The binder, an antibody Fv, covers a surface of a Bacillus YokE-like PH domain-containing protein that runs from the N-terminal segment across several strands to the adjoining loops. In the starting design, the light chain (LC) holds the N-terminal end of this surface, while the heavy chain (HC) lies over the strands and loops. All structures and binding outcomes here are computed, not measured.

Target: MIKQDLLYENELVKNYIQAYYKNQSGLSILAGNVFNSPNIPGTLVATNMRMFFYTEVMKVNKVLIEIDYKEIMKINEKKQSIGMLKTIPSIVVHHKEEEIFSTMGDLEAFSKLKSFFSVIPVNK

Starting design: VH: QVQLVQSGAEVKKPGSSVKVSCKASGGTFSSVGIHWVRQAPGQGLEWMGEISPEYGAWDYNQRFKGRVTITADESTSTAYMELSSLRSEDTAVYYCARSNRFGGPYGLDIWGQGTLVTVSS VL: DIVMTQTPLSLSVTPGQPASISCRSSQSLVDVLGNNWLHWYLQKPGQSPQLLIYEASNRASGVPDRFSGSGSGTDFTLKISRVEAEDVGVYYCMQKYDSPGTFGQGTKLEIK

Structure prediction before any mutation:
């Protein structure tokens, strides 16, 4: 559950959507690799200040990824491999690192995910 | 139809352990959590813990500190709850139940039939 | 732990009449997205619990529309518009807003 103490002072939620986050070795830098699956279900939340990805897969509710809008250089669609000759559509957010989000092949949900990202500020 | 089928009733002595199984049939462990809830005779429901088998993630009610272990085998679609150092107060029906992690409904929407564990001298 | 308090603990209802069960939590169960993490279950005699209402107000699949849930934050209500004989059992509210999940004490519904 996304509790109020996860928001900064004067931070307002503008939009949110359920998605999968592709777990990459970068997530293990601070806390180690705590997940068995590379695709983690959770909620993308867009606020007036940032976007973040929240998940309750582990026993500790936490923000896995936080992206300040000022750091976003590019957002693009890309096909991602999920196994033997299988690909799914995904959204890549380019900031300090690449963050990859998908709906695990649900194309209707992916259309909604594209709409979610269409209004996200990108640094020019 | 997804069903959760639990192992049979058990009679245990104080100080021993019990391991209850919960097999999912007609579905998968994808994007679900498996919870364990117990009910002592004539009493209410008590949440014991959960596991997300796809992710190997778990959480326990601290009331059971160190006595409960919840595991899963994704290849057999079976979850397990082991309760150690059994006491007479642990006599209860033990339920497994499923929650969705993504795409709802978000509650314990499917329950096993329950496993009676009796702890007596 | 979040304490869930149900009232009444026992309810005797004439068939065809309405029933109402209250559930109060010691902490708010609404998240910053506006979702209330409160669920209702029915345990019929000799059966496993079954989900009736999830997230305060959504009926689970196969649940008759005479069942409705309402409320937000700390105060929640389950209503049955017309009680039928098959509605007999113990009703539980449950939160999983925070760990550990906790249940109310239960409300036993009987037919007069």
């Amino acid at each position: 559950m996304i509790k109020q103490d996860l928001l900064y002072e004067n931070e307002l939620v503008k939009n949110y959507i359920q998605a999968y986050y592709k777990n990459q070795s970068g997530l293990s830098i601070l806390a180690g690799n705590v997940f068995n699956s590379p695709n983690i279900p959770g909620t993308l939340v867009a606020t007036n200040m940032r976007m973040f990805f929240y998940t309750e897969v582990m026993k500790v509710n936490k923000v896995l990824i936080e992206i300040d809008y000022k750091e976003i250089m590019k957002i693009n669609e890309k096909k991602q491999s999920i196994g033997m000759l299988k690909t799914i559509p995904s959204i890549v957010v380019h900031h300090k690192e690449e963050e990859i989000f998908s709906t695990m092949g649900d194309l209707e949900a992916f259309s909604k995910l594209k709409s979610f990202f269409s209004v996200i500020p990108v640094n020019k | 139809q997804v069903q959760l089928v639990q192992s049979g009733a058990e009679v245990k002595k104080p100080g021993s352990s019990v391991k209850v199984s919960c097999k999912a049939s007609g579905g998968t462990f994808s994007s679900v959590g498996i919870h364990w809830v117990r009910q002592a005779p004539g009493q209410g429901l008590e949440w014991m813990g959960e596991i997300s088998p796809e992710y190997g993630a778990w959480d326990y009610n601290q009331r059971f500190k160190g006595r409960v272990t919840i595991t899963a085998d994704e290849s057999t679609s079976t979850a397990y709850m082991e309760l150690s150092s059994l006491r007479s107060e642990d006599t209860a029906v033990y339920y497994c139940a499923r929650s969705n992690r993504f795409g709802g409904p978000y509650g314990l929407d499917i329950w096993g039939q329950g496993t009676l564990v009796t702890v007596s001298s | 732990d979040i304490v869930m308090t149900q009232t009444p603990l026992s309810l005797s209802v004439t068939p065809g009449q309405p029933a109402s069960i209250s559930c109060r939590s010691s902490q708010s169960l609404v998240d910053v997205l506006g979702n209330n993490w409160l669920h209702w279950y029915l345990q019929k005699p000799g059966q496993s619990p079954q989900l009736l209402i999830y997230e305060a107000s959504n009926r689970a699949s196969g649940v008759p529309d005479r069942f409705s849930g309402s409320g937000s934050g700390t105060d929640f209500t389950l209503k049955i518009s017309r009680v039928e004989a098959e509605d007999v059992g113990v009703y539980y509210c449950m939160q999983k807003y925070d760990s550990p999940g906790t249940f109310g004490q239960g409300t036993k519904l009987e037919i007069k």

Numbering is sequential along each chain. Binder residues carry HC or LC, and unprefixed residues are the target's. Each mutant is made from, and compared with, the best design so far, called the incumbent.

## Mutant 1: HC S52L

HC S52, in CDR-H2, makes no lasting contact with the target. With leucine there, predicted binding improves over the starting design, and the change is kept. The leucine rests against V57 in a target loop, probably covering a nonpolar surface that serine is too short and polar to use.

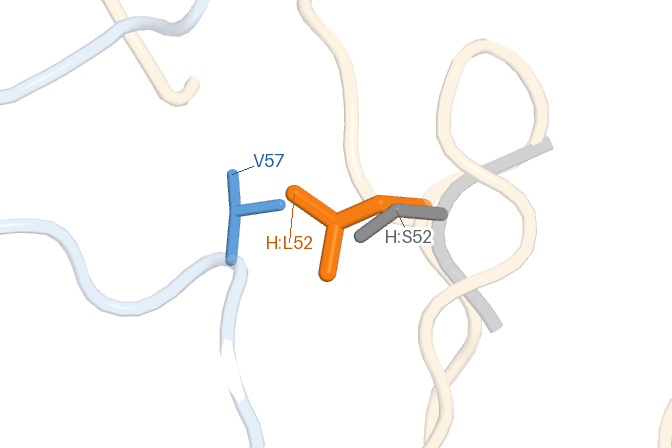
HC S52L beside V57, with the old side chain in gray, the new one in orange and the target in blue. In every panel, a dashed line is a polar contact in that particular model; the text follows the consensus of the predictions, so the two can differ.

## Mutant 2: HC R101L

HC R101, in CDR-H3, only grazes E56. If it becomes leucine, binding is likely to be better, and this mutant becomes the incumbent. The leucine meets P41, although HC Y55 loses contact with S37. A nonpolar contact with the proline ring seems worth more than a marginal approach to an acidic residue.

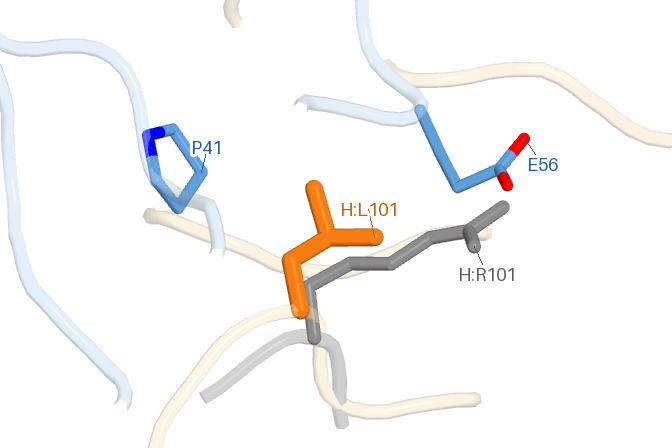
HC R101L with target residues P41 and E56.

## Mutant 3: LC W37M

The framework residue LC W37 lies against M1. Methionine in its place is predicted to render the binder far less potent at binding, so the incumbent stands. The mutant has no reliable modelled position on the target. A thin, flexible side chain may be a poor substitute for the broad indole face.

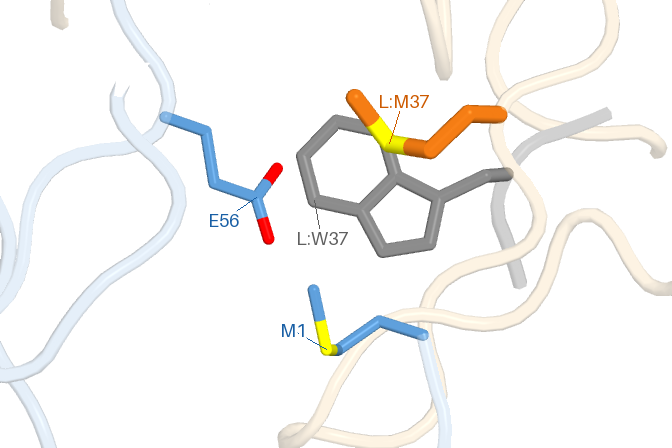
LC W37M with target residues M1 and E56.

## Mutant 4: LC L33D

LC L33, in CDR-L1, sits among I2, V13, Y16 and V45. The aspartate variant, modelled with the target, is seemingly a much weaker binder and is set aside. Its placement is uncertain, but burying a charge in this hydrophobic patch would plausibly be costly.

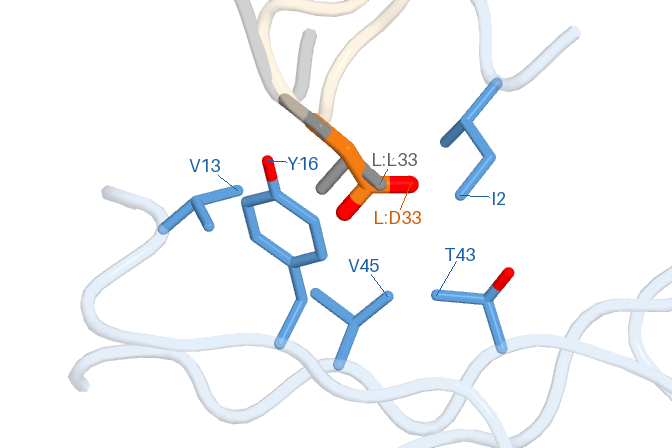
LC L33D laid onto the incumbent's pose, with I2, V13, Y16, T43 and V45.

## Mutant 5: HC G56I

HC G56, in CDR-H2, has no consistent partner on the target. The sequence containing isoleucine here is predicted to bind about as tightly as the incumbent, and the change is not kept. The isoleucine reaches N36, but a hydrocarbon against this polar loop residue probably offers little.

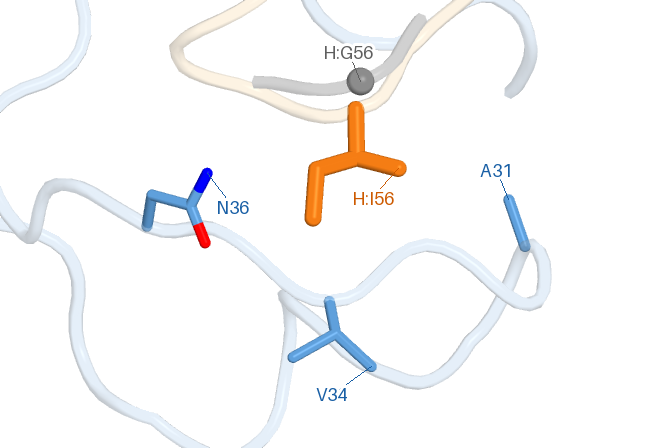
HC G56I with target residues A31, V34 and N36.

## Mutant 6: LC W37K

Lysine replaces the tryptophan that supports M1. Predicted binding deteriorates sharply versus the incumbent, and tryptophan stays. No dependable binding geometry emerges. Since neutral methionine and charged lysine both fare badly, loss of the aromatic ring is the likely common cause.

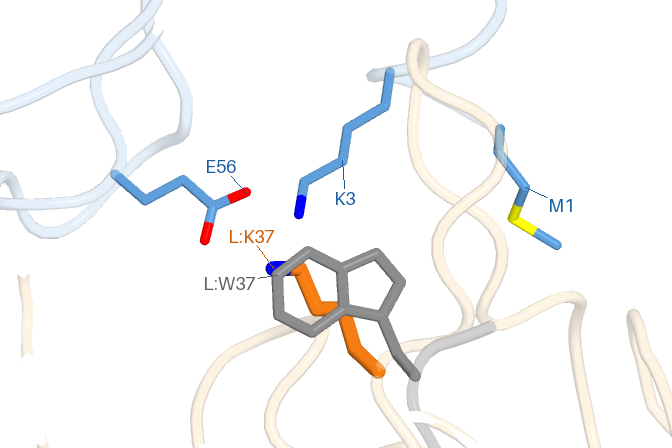
LC W37K with target residues M1, K3 and E56.

## Mutant 7: HC Y106S

HC Y106, in CDR-H3, hydrogen-bonds to Q18 in the starting design but only brushes it in the incumbent. If it becomes serine, binding is expected to be better, and the change is carried forward. The serine has no regular contact with the target, so contacts do not explain the gain. Removing a bulky, little-used ring may let the loop settle.

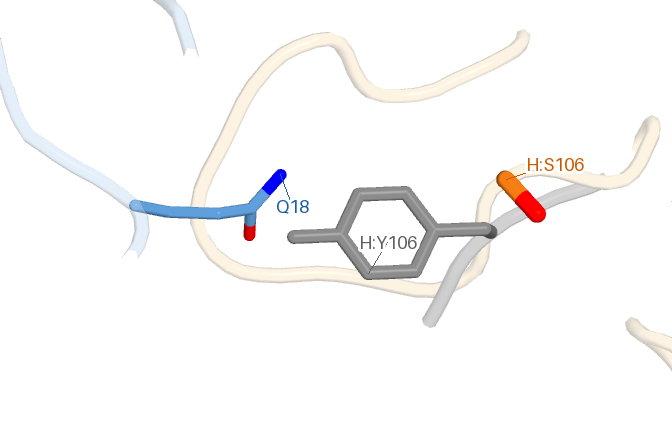
HC Y106S with target residue Q18.

## Mutant 8: LC V32Y

LC V32, in CDR-L1, forms a backbone-to-backbone hydrogen bond with I2 and nestles against I2, K3, Q4 and L7. Tyrosine here is predicted to make the binder much less effective at binding, and the incumbent is retained. The complex cannot be modelled with confidence. The ring may be too large for the space that valine fills.

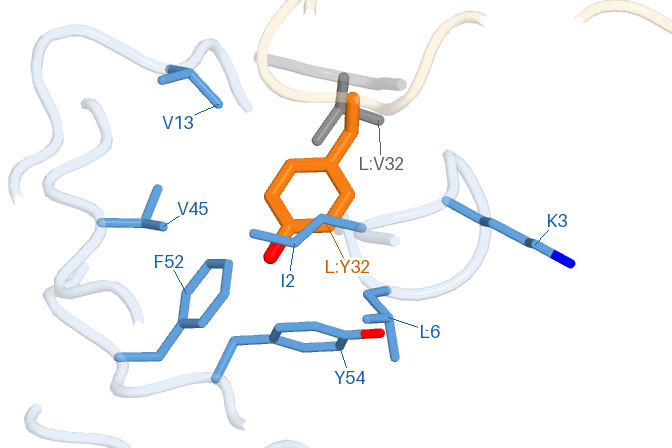
LC V32Y laid onto the incumbent's pose, with I2, K3, L6, V13, V45, F52 and Y54.

## Mutant 9: LC V32I

The same valine, set against the target's N-terminal segment, grows by one carbon to isoleucine. Modelled in the complex, this variant appears to be a far weaker binder and is dropped. The isoleucine keeps all of valine's contacts and adds V13, while HC E54 loses a hydrogen bond to S37. The local contacts do not explain so large a loss, though a tight site might force the Fv to shift.

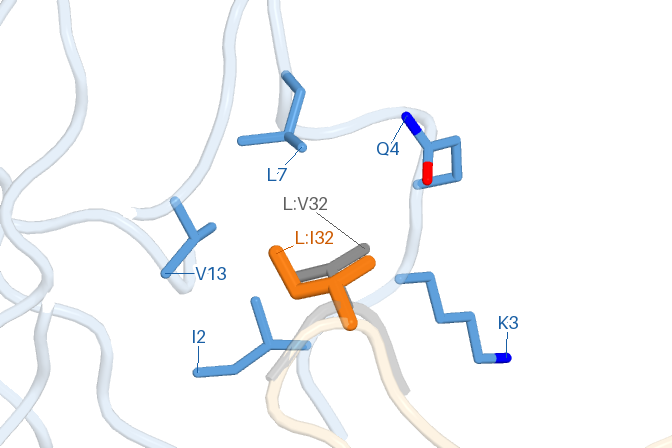
LC V32I with target residues I2, K3, Q4, L7 and V13.

## Mutant 10: LC D98N

LC D98, in CDR-L3, forms a salt bridge with K3. The sequence containing asparagine is predicted to bind much more loosely, so aspartate remains. How this mutant sits on the target is unresolved. Asparagine is similar in size but neutral, which suggests that the charge is what matters.

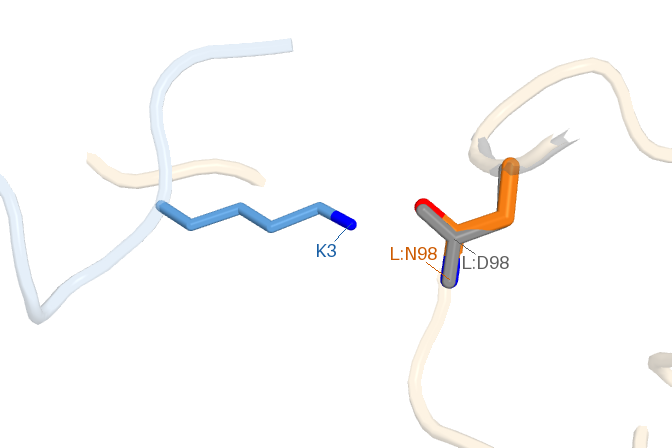
LC D98N laid onto the incumbent's pose, with K3.

## Mutant 11: HC Y55V

HC Y55, in CDR-H2, touches F35, I40, P41 and V57 and hydrogen-bonds to the N39 backbone. With valine there, computed binding deteriorates greatly, and the incumbent is unchanged. Valine retains F35 and V57 and gains a backbone hydrogen bond with N36, but gives up N39, I40 and P41. Elsewhere, HC A57 gains V57, while HC E54 loses S37 and HC F102 loses A19. Tyrosine's reach and hydroxyl probably anchor this region.

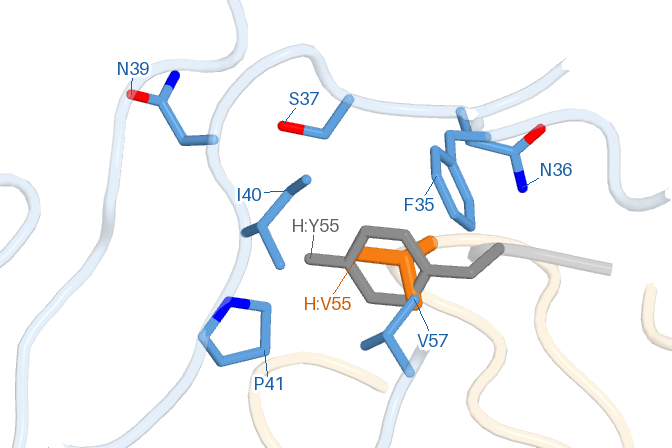
HC Y55V with target residues F35, N36, S37, N39, I40, P41 and V57.

## Mutant 12: HC L52S

HC L52, which leans on V57, returns to serine. The reversal is expected to leave the binder far less potent at binding, so leucine is retained. Serine loses V57, HC E54 parts from S37, and HC F102 replaces HC L101 against P41. As with the first mutant, the nonpolar contact appears valuable, and it may also help position its neighbours.

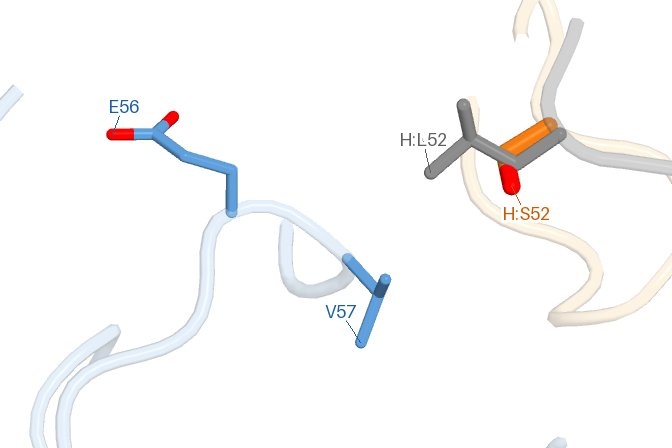
HC L52S with target residues E56 and V57.

## Mutant 13: LC N35I

LC N35, in CDR-L1, makes only glancing contact with Y16. The isoleucine variant, modelled with the target, is seemingly a stronger binder and becomes the incumbent. Isoleucine lies against Y16, and the HC G103 backbone gains a hydrogen bond to Q18. The aromatic ring probably suits a hydrocarbon neighbour better than an amide.

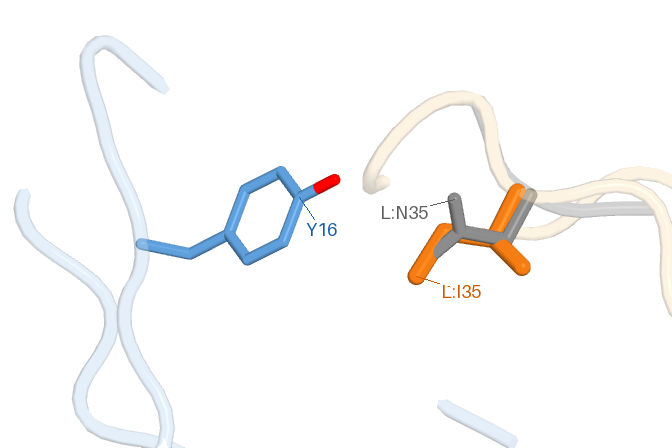
LC N35I with target residue Y16.

## Mutant 14: LC V32Y

Tyrosine again replaces the valine that contacts I2, K3, Q4 and L7, now with LC I35 present. This sequence is predicted to bind more loosely than the incumbent, and valine stays. Tyrosine keeps the same partners and the backbone hydrogen bond, so contacts alone do not explain the loss. Crowding would fit all the results at this position.

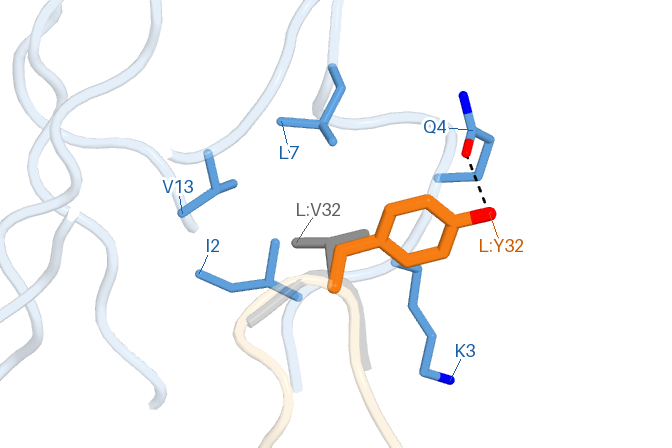
LC V32Y with target residues I2, K3, Q4, L7 and V13.

## The final design and the target's preferences

The best design combines HC S52L, HC R101L, HC Y106S and LC N35I. It is predicted to bind far better than the starting design, with a confidently modelled interface.

Final design: VH: QVQLVQSGAEVKKPGSSVKVSCKASGGTFSSVGIHWVRQAPGQGLEWMGEILPEYGAWDYNQRFKGRVTITADESTSTAYMELSSLRSEDTAVYYCARSNLFGGPSGLDIWGQGTLVTVSS VL: DIVMTQTPLSLSVTPGQPASISCRSSQSLVDVLGINWLHWYLQKPGQSPQLLIYEASNRASGVPDRFSGSGSGTDFTLKISRVEAEDVGVYYCMQKYDSPGTFGQGTKLEIK

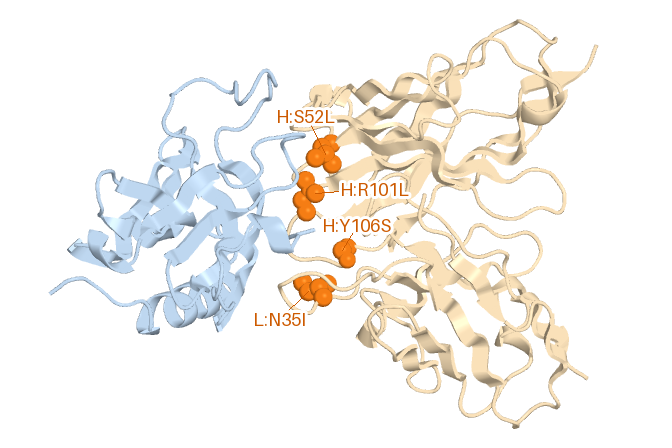
The whole final complex, with the target in pale blue, the binder in pale orange and the side chains that differ from the start as orange spheres.

Around the target's N-terminal segment, the predictions favor tryptophan at LC 37 against M1, a negative charge at LC 98 for K3, compact valine at LC 32, and leucine at LC 33 in the hydrophobic patch. Across the strands and loops, they favor tyrosine at HC 55 and aliphatic side chains at HC 52, HC 101 and LC 35, facing V57, P41 and Y16 respectively. Serine is preferred to tyrosine at HC 106. HC F102 covers Q18, A19 and Y20, though no mutant tests it.

The predictions argue against enlarging LC V32, placing an acidic residue at LC 33, neutralizing LC D98, shortening HC L52 to serine, or removing the rings of LC W37 and HC Y55. Added hydrophobic bulk appears to help where it meets nonpolar target surface and has room to fit.